# How a nanobody meets a winged helix domain

The starting design is a nanobody that sets all three of its CDR loops against two helices and an adjoining loop of its target, a winged helix-turn-helix domain-containing protein from Planctomycetota.

Target: MTTATSTDSATFEMISRIGETAGAIWATLQVDGPMSLSRLVKQIGLPRDQVMQAIGWLAREDKLAFEDNGRNRLVCLREAT

Starting nanobody: QLQLVETGGGLVKPGGSLRLSCVVSGFPLRYLKFAWVRQAPGKELEWVSTIWPVFNRIYYEDSVRGRFTISTDNAKNTLYLQMSSLKPEDTAVYYCARRKGSSPGSIDGLGPWGQGTQVTVSS

Folding the sequences together gives this model.
Amino acid sequence: MTTATSTDSATFEMISRIGETAGAIWATLQVDGPMSLSRLVKQIGLPRDQVMQAIGWLAREDKLAFEDNGRNRLVCLREAT
Amino acid sequence: QLQLVETGGGLVKPGGSLRLSCVVSGFPLRYLKFAWVRQAPGKELEWVSTIWPVFNRIYYEDSVRGRFTISTDNAKNTLYLQMSSLKPEDTAVYYCARRKGSSPGSIDGLGPWGQGTQVTVSS
Repeated sequence: MTTATSTDSATFEMISRIGETAGAIWATLQVDGPMSLSRLVKQIGLPRDQVMQAIGWLAREDKLAFEDNGRNRLVCLREAT
Repeated sequence: QLQLVETGGGLVKPGGSLRLSCVVSGFPLRYLKFAWVRQAPGKELEWVSTIWPVFNRIYYEDSVRGRFTISTDNAKNTLYLQMSSLKPEDTAVYYCARRKGSSPGSIDGLGPWGQGTQVTVSS
């Protein structure tokens, strides 16, 4: 961190990156359908921590469901269409 | 259903220019990764360029860097490849494809694909 204004800028940049990553996750799930979290991380191709931050954002906004398929928990969109 | 359609190929003399278009339908392209790949006669598929619009990430294969430019128009949901200083070795069928995964330059993790558009660079 560099300056007082940079603290506010860093926060806005991180929130923007979370939102952009959430958009990428949403688009991937919409196009490819439900998948395990580990597969989602691999398909997105961003650092796992960045993907997990956006998963938390989407989950908090009630955009996701998590379903078991007997082997893995799948990440799904709640608001299909 | 994500669908991709390439246009803009043709015959051009060495040193000439062409712009390829890839119209993406079924989903907004901003959040997804896309690639151009090509296949020359008798050769394997070769990756050309990748774009991830939401993050402004753009990658080029070494032999086309400085000559080709990948871009998007989100309003038209269209991906472009501007080709300049064309050489006979650029002769190929060019495909656009959705890209998955972390590697921008792999032939793996591609699909769905467009039908391809022929580019021929000849005297």

Every structure here is computed, and every effect on binding is a prediction from the modelled interface, with nothing measured. Numbering runs sequentially along each chain, without an antibody scheme.

In CDR1, Phe27, Tyr31 and Leu32 cover the target helix from Gly23 to Val31, while Lys33 hydrogen bonds to the backbone of target Ile44. In CDR2, Trp52, Val54 and Phe55 spread across target Glu20, Ile44 and Leu46. CDR3 forms a salt bridge from Arg98 to target Asp32 and runs beside target Gln43 and Gly45.

Each mutant is built on the best design so far, the incumbent, and compared with it. Residues belong to the nanobody unless marked as the target's.

## Around target Gln43 and Ile44

Q: What does Lys100Arg do in CDR3?

A: Predicted affinity falls sharply. Lys100 only grazes target Asp32 and Gln43, yet with arginine the nanobody cannot be placed reliably. Keeping the positive charge is apparently not enough.

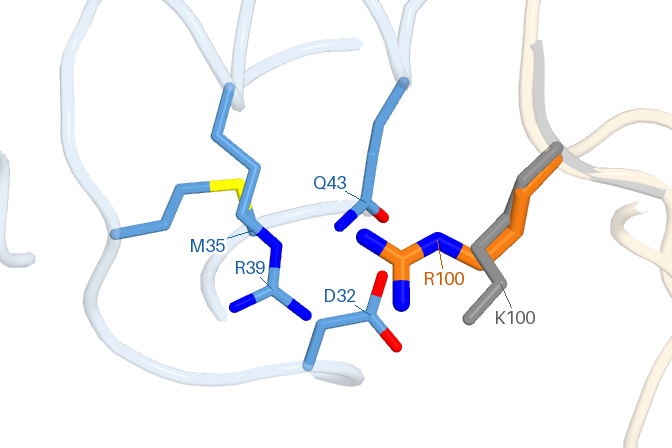
Lys100Arg overlaid on the incumbent's pose, with the old side chain gray, the new one orange and target Asp32, Met35, Arg39 and Gln43 blue. Throughout, dashed lines are the polar contacts of just the one model drawn; some don't hold up in repeat predictions, and the text doesn't count them.

Q: How about the shorter, neutral Lys100Asn?

A: This mutant is predicted to bind far more weakly. It too lacks a dependable pose, which lysine's faint contacts do not explain.

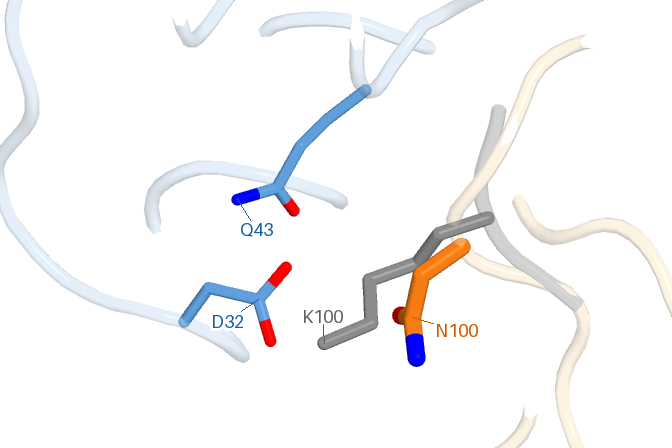
Lys100Asn overlaid on the incumbent's pose, near target Asp32 and Gln43.

Q: What happens when Trp52Tyr changes an aromatic ring in CDR2?

A: The modelled interaction gets much weaker. Trp52 rests on target Ile44 and Leu46, and tyrosine leaves the docking uncertain. That hydrophobic pair may need the broad indole ring.

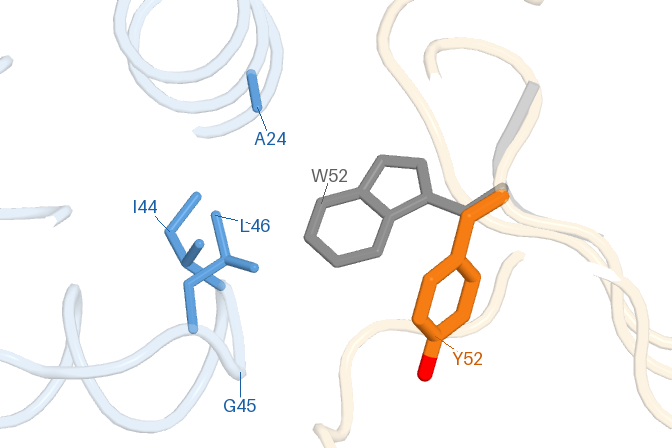
Trp52Tyr overlaid on the incumbent's pose, beside target Ala24, Ile44, Gly45 and Leu46.

Q: How does Lys33Tyr fare together with Gly101Thr?

A: Predicted affinity drops steeply. In the incumbent, Lys33 bonds to the backbone of target Ile44, and Gly101 makes a backbone-to-backbone hydrogen bond with target Gln43. The mutant has no trustworthy pose, and neither substitution can be blamed alone.

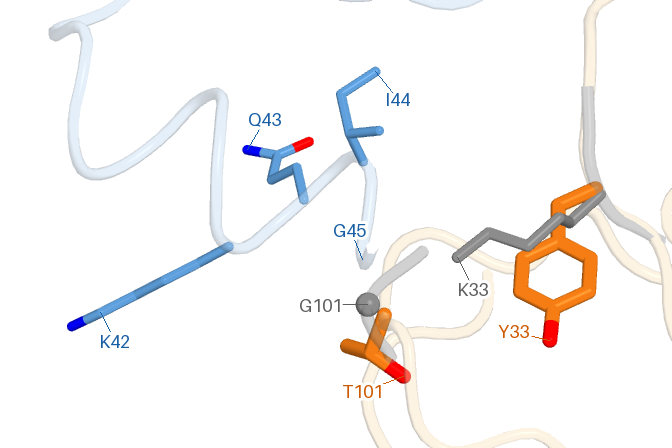
Lys33Tyr and Gly101Thr overlaid on the incumbent's pose, along target Lys42 to Gly45.

Q: What about two CDR1 substitutions, Tyr31His and Lys33Gly?

A: The pair is predicted to bind much more weakly. It shrinks the ring lying on target Gly23 and Ala24 and removes the side chain reaching target Ile44. Either loss could matter, and no clear binding mode emerges.

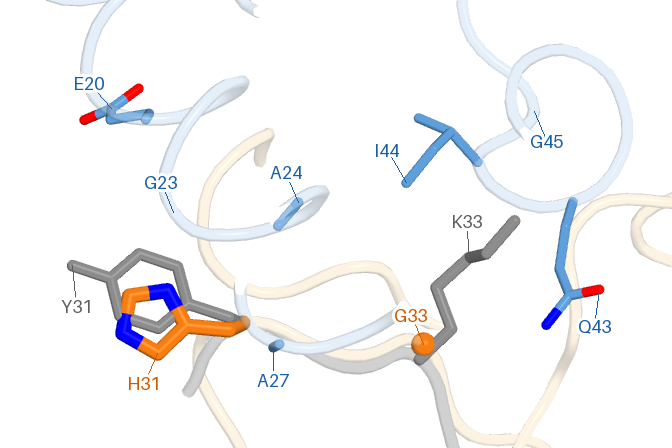
Tyr31His and Lys33Gly, with target residues including Gly23, Ala24, Gln43 and Ile44.

Q: What follows from Gly101Pro in CDR3?

A: Predicted affinity rises, and this mutant becomes the incumbent. Proline trades glycine's hydrogen bond for packing against target Gln43 and Ile44. Arg98 gains contact with target Val31, while Lys33 loses its bond to target Ile44 and Ser102 eases off target Gly45. The added packing, or a stiffer loop, may outweigh those losses.

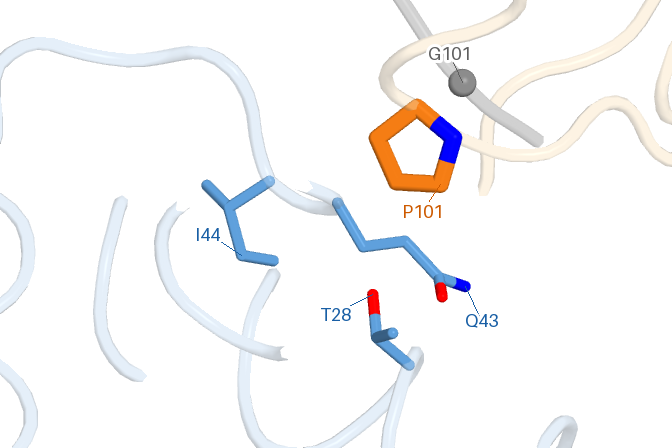
Gly101Pro near target Thr28, Gln43 and Ile44, with the old binder overlaid on the new pose.

Q: Further along CDR3, what does Ser103Ile do?

A: The modelled interaction weakens greatly, and the pose becomes uncertain. Ser103 has no consistent contact with the target, so contacts offer no explanation. A branched hydrophobic residue might alter the loop's shape.

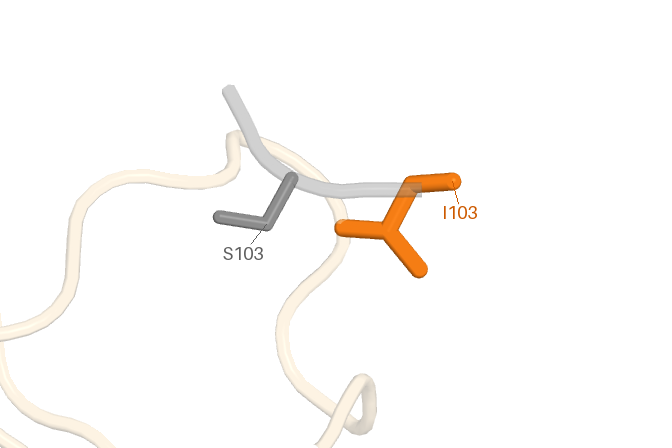
Ser103Ile overlaid on the incumbent's pose, with no target residue close enough to draw.

## CDR1 and CDR3 across the two helices

Q: What comes of combining Phe27Ala with Pro101Lys?

A: The mutant is predicted to bind more tightly, and both substitutions carry forward. Phe27 lies against target Trp26, Ala27 and Gln30, whereas alanine just brushes target Val31. Lys101 only skims target Gln43, giving up proline's packing, and Arg98 leaves target Val31. These reduced contacts do not explain the gain, and neither substitution can take sole credit.

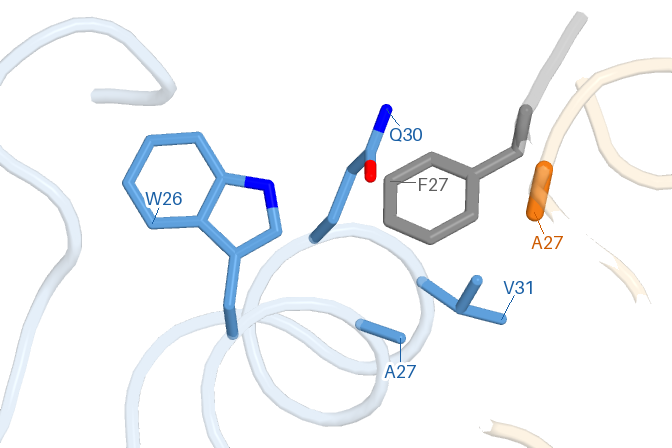
Phe27Ala beside target Trp26, Ala27, Gln30 and Val31.

Q: How does Lys33Arg affect this new incumbent?

A: The modelled interaction gets stronger, and Arg33 is kept. Lys33 at this stage bonds to the backbone of target Gln43, while arginine reaches the backbones of both target Gln43 and Ile44. Its guanidinium group offers several hydrogen bond donors, which probably suits the carbonyls exposed at the end of a helix.

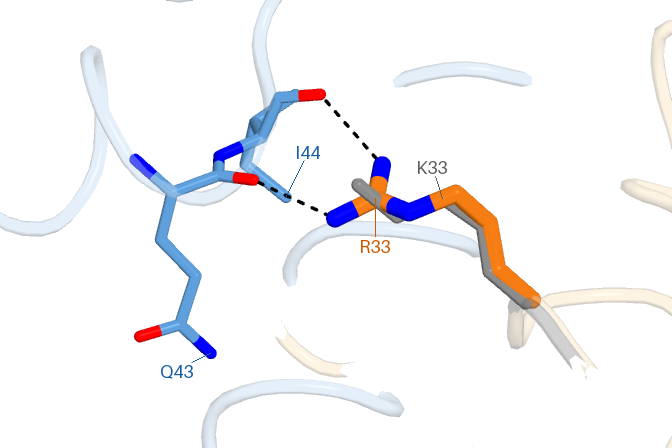
Lys33Arg with target Gln43 and Ile44.

Q: Back in CDR3, what does Lys100Thr do?

A: Predicted affinity falls a long way. Lys100 now lies against target Gln43, but threonine makes only glancing contact with that residue and target Asp32. Phe55 also loses contact with target Thr21, suggesting that the effect spreads beyond CDR3.

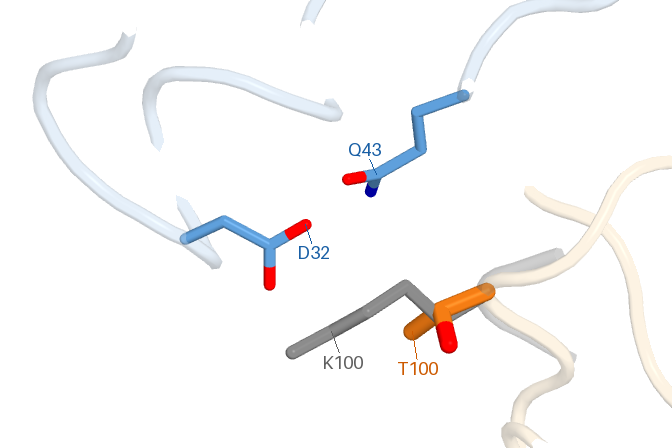
Lys100Thr near target Asp32 and Gln43.

Q: And Ser102Asn, two positions along?

A: Predicted affinity is about unchanged, so the incumbent stays. Serine skims target Lys42 through Gly45, while asparagine settles against target Gly45 and bonds to its backbone. The cost of taking a polar group out of water may cancel the new bond's benefit.

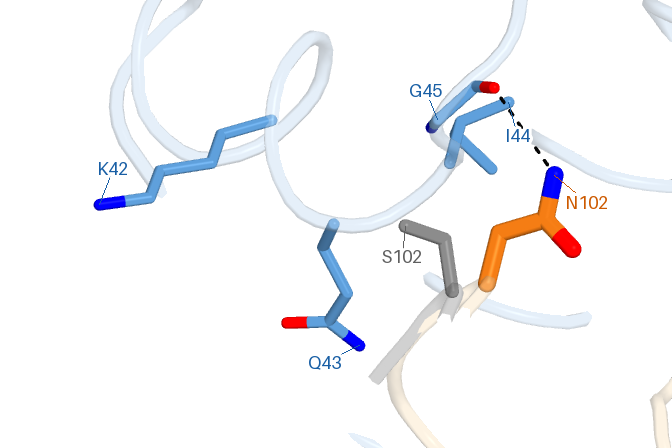
Ser102Asn alongside target Lys42, Gln43, Ile44 and Gly45.

Q: What does Leu32Arg do in CDR1?

A: The nanobody is predicted to bind far more weakly. Leucine sits on target Ala27, and the arginine mutant finds no convincing placement. A long, charged side chain probably fits poorly on this small nonpolar patch.

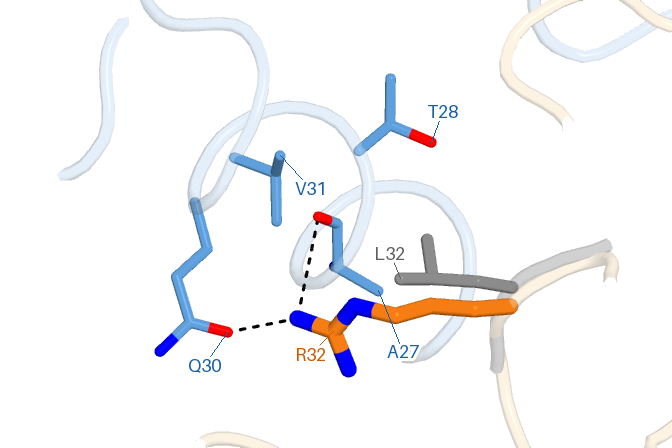
Leu32Arg near target Ala27, Thr28, Gln30 and Val31.

## CDR2 and the neighbouring loops

Q: How does Trp52Phe compare with the incumbent?

A: Predicted affinity falls. Tryptophan's packing on target Ile44 and Leu46 gives way to light contact with target Ala24 and Ile44. Elsewhere, Arg30 gains a salt bridge to target Glu20, and Arg57 and Ser102 bond to the backbones of target Gly45 and Lys42, respectively. These do not compensate, so, as with tyrosine, the smaller ring seems to cover too little.

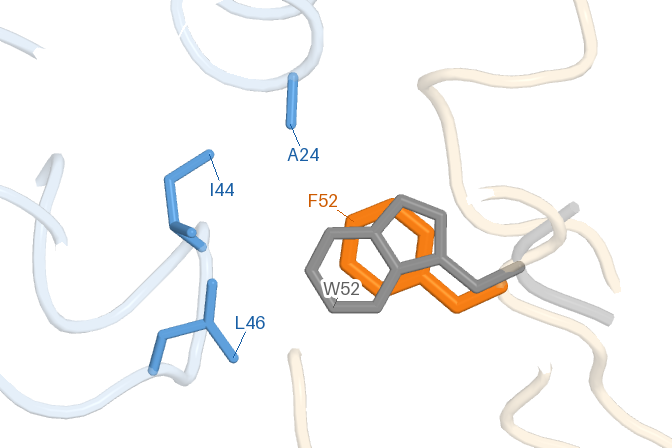
Trp52Phe beside target Ala24, Ile44 and Leu46.

Q: What if Tyr31Leu makes a CDR1 position aliphatic?

A: The modelled interaction holds roughly steady, and the incumbent keeps Tyr31. Tyrosine covers target Gly23 and Ala24; leucine covers target Gly23 and Ala27, while Trp52 picks up target Ala24. Nonpolar coverage seems sufficient here without an aromatic ring.

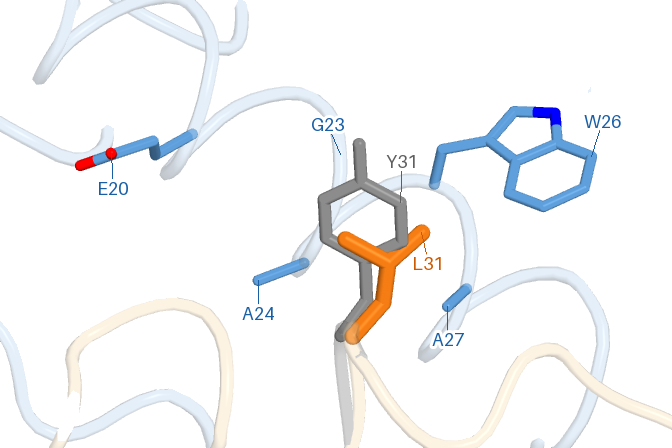
Tyr31Leu with target Glu20, Gly23, Ala24, Trp26 and Ala27.

Q: What does a ring in CDR3, Lys100Tyr, bring?

A: The mutant is predicted to bind about as tightly and is not adopted. Tyrosine replaces lysine's packing on target Gln43 with faint contacts to target Asp32 and Gln43. Threonine makes similar contacts and fares far worse, so contacts alone cannot explain this position's preferences.

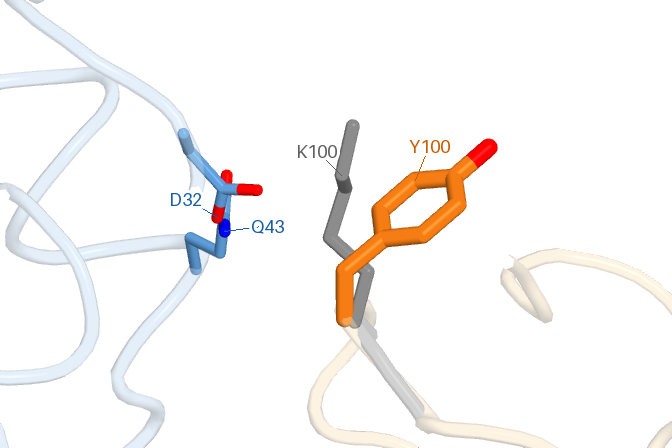
Lys100Tyr near target Asp32 and Gln43.

Q: How does Arg57Phe play out in CDR2?

A: Predicted affinity plunges. Arg57 only brushes target Leu46, yet phenylalanine leaves the complex without a reliable pose. So slight a contact does not account for the loss.

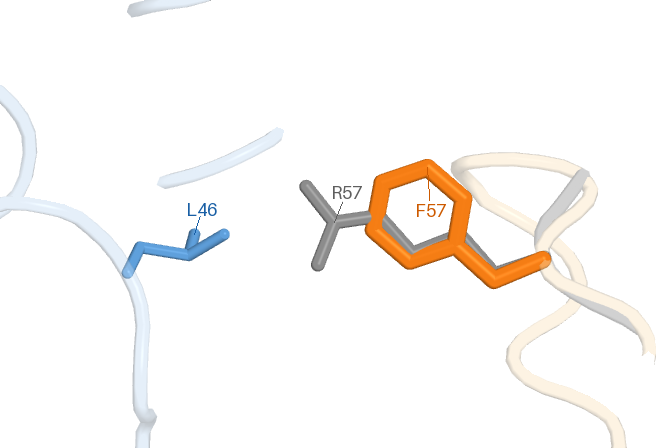
Arg57Phe overlaid on the incumbent's pose, near target Leu46.

Q: What happens when Leu32Phe and Phe55Tyr enlarge two side chains at once?

A: The modelled interaction becomes far weaker. Phe32 extends from target Ala27 to Thr28 and Val31. Tyr55 keeps target Leu46 but leaves target Glu20 and Thr21 to lie against Gly45 and bond to its backbone. Although Tyr31 and Trp52 gain other contacts, Arg33 and Trp52 both lose target Ile44, and Pro28 loses target Trp26. The added bulk may shift the whole nanobody, but the two substitutions cannot be separated.

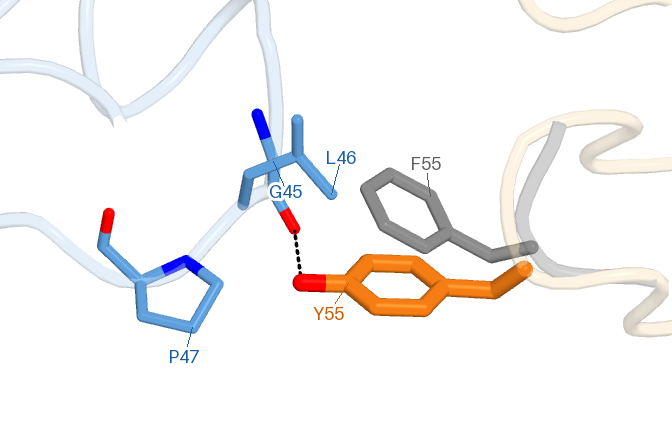
Phe55Tyr near target Gly45, Leu46 and Pro47, with the old binder overlaid on the new pose.

Q: What about Pro28Val in CDR1 with Val54Lys in CDR2?

A: This mutant is predicted to bind much more weakly. Val28 barely reaches target Trp26, where proline sits snugly. Lys54 lies against target Glu20 as valine does, without forming a salt bridge. Tyr31 gains target Ala27, but Phe55 loses target Thr21 and Lys100 loses its packing on target Gln43. Either substitution could be responsible.

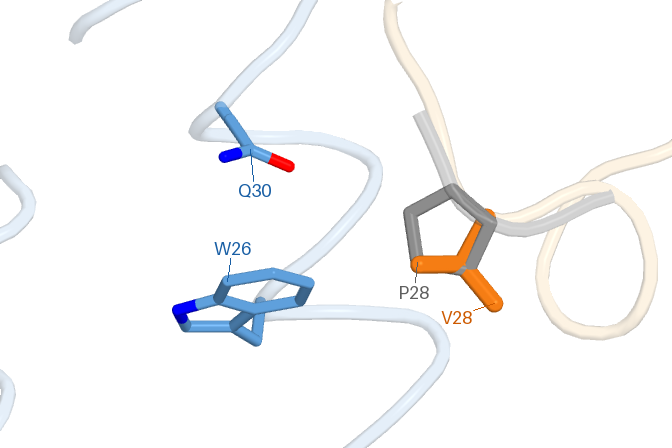
Pro28Val beside target Trp26 and Gln30.

Q: How does Lys100Asn fare now that the nanobody carries Ala27, Arg33 and Lys101?

A: Predicted affinity falls, and Lys100 stays. Asparagine only grazes target Gln43, where lysine packs. The substitution is unfavorable in both backgrounds, though the tolerated tyrosine suggests that lost packing is not the whole reason.

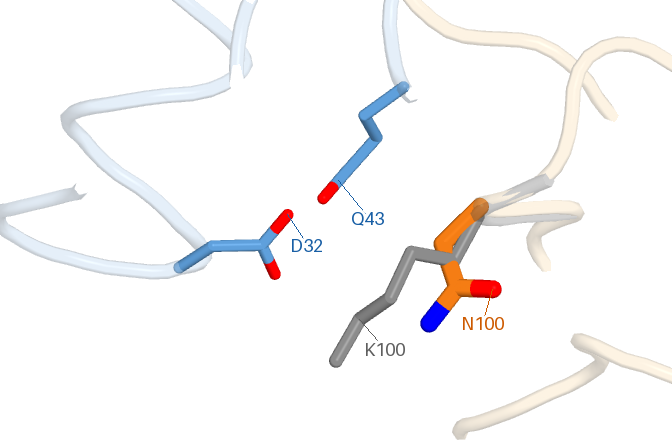
Lys100Asn with target Asp32 and Gln43.

## The interface as a whole

The best design carries Phe27Ala, Lys33Arg and Gly101Lys, and is predicted to bind far more tightly than the start, with a confidently modelled interface.

Final nanobody: QLQLVETGGGLVKPGGSLRLSCVVSGAPLRYLRFAWVRQAPGKELEWVSTIWPVFNRIYYEDSVRGRFTISTDNAKNTLYLQMSSLKPEDTAVYYCARRKKSSPGSIDGLGPWGQGTQVTVSS

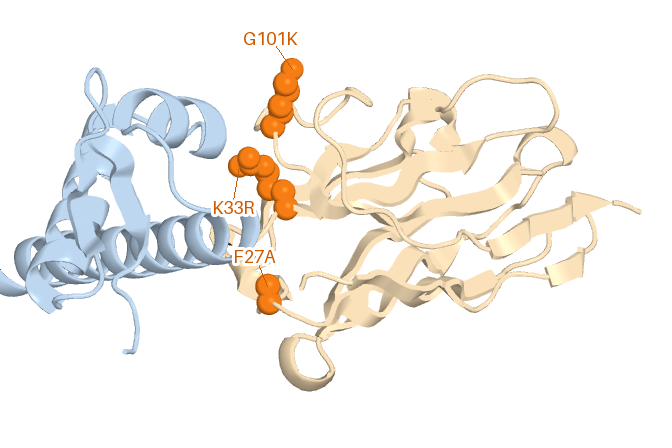
The final complex, with the target pale blue, the binder pale orange and the side chains of Phe27Ala, Lys33Arg and Gly101Lys as orange spheres.

The predictions favor a binder that combines nonpolar packing with hydrogen bonds to the target's backbone. That means arginine at position 33 for the backbones of target Gln43 and Ile44, and tryptophan at 52 over target Ile44 and Leu46. Along the helix containing target Gly23 and Ala27, they favor leucine at 32 and either tyrosine or leucine at 31. Position 100 accepts lysine or tyrosine, and alanine at 27 with lysine at 101 is supported only as a pair.

The modelled interface also retains framework Leu2 on target Val31, Pro28 on target Trp26, Val54 and Phe55 around target Glu20, and the salt bridge from Arg98 to target Asp32, though none is tested alone.

The predictions argue against smaller rings at 52, arginine at 32, and arginine, asparagine or threonine at 100. They also disfavor the hydrophobic substitutions Arg57Phe and Ser103Ile, so a residue with little target contact should not be assumed free to change.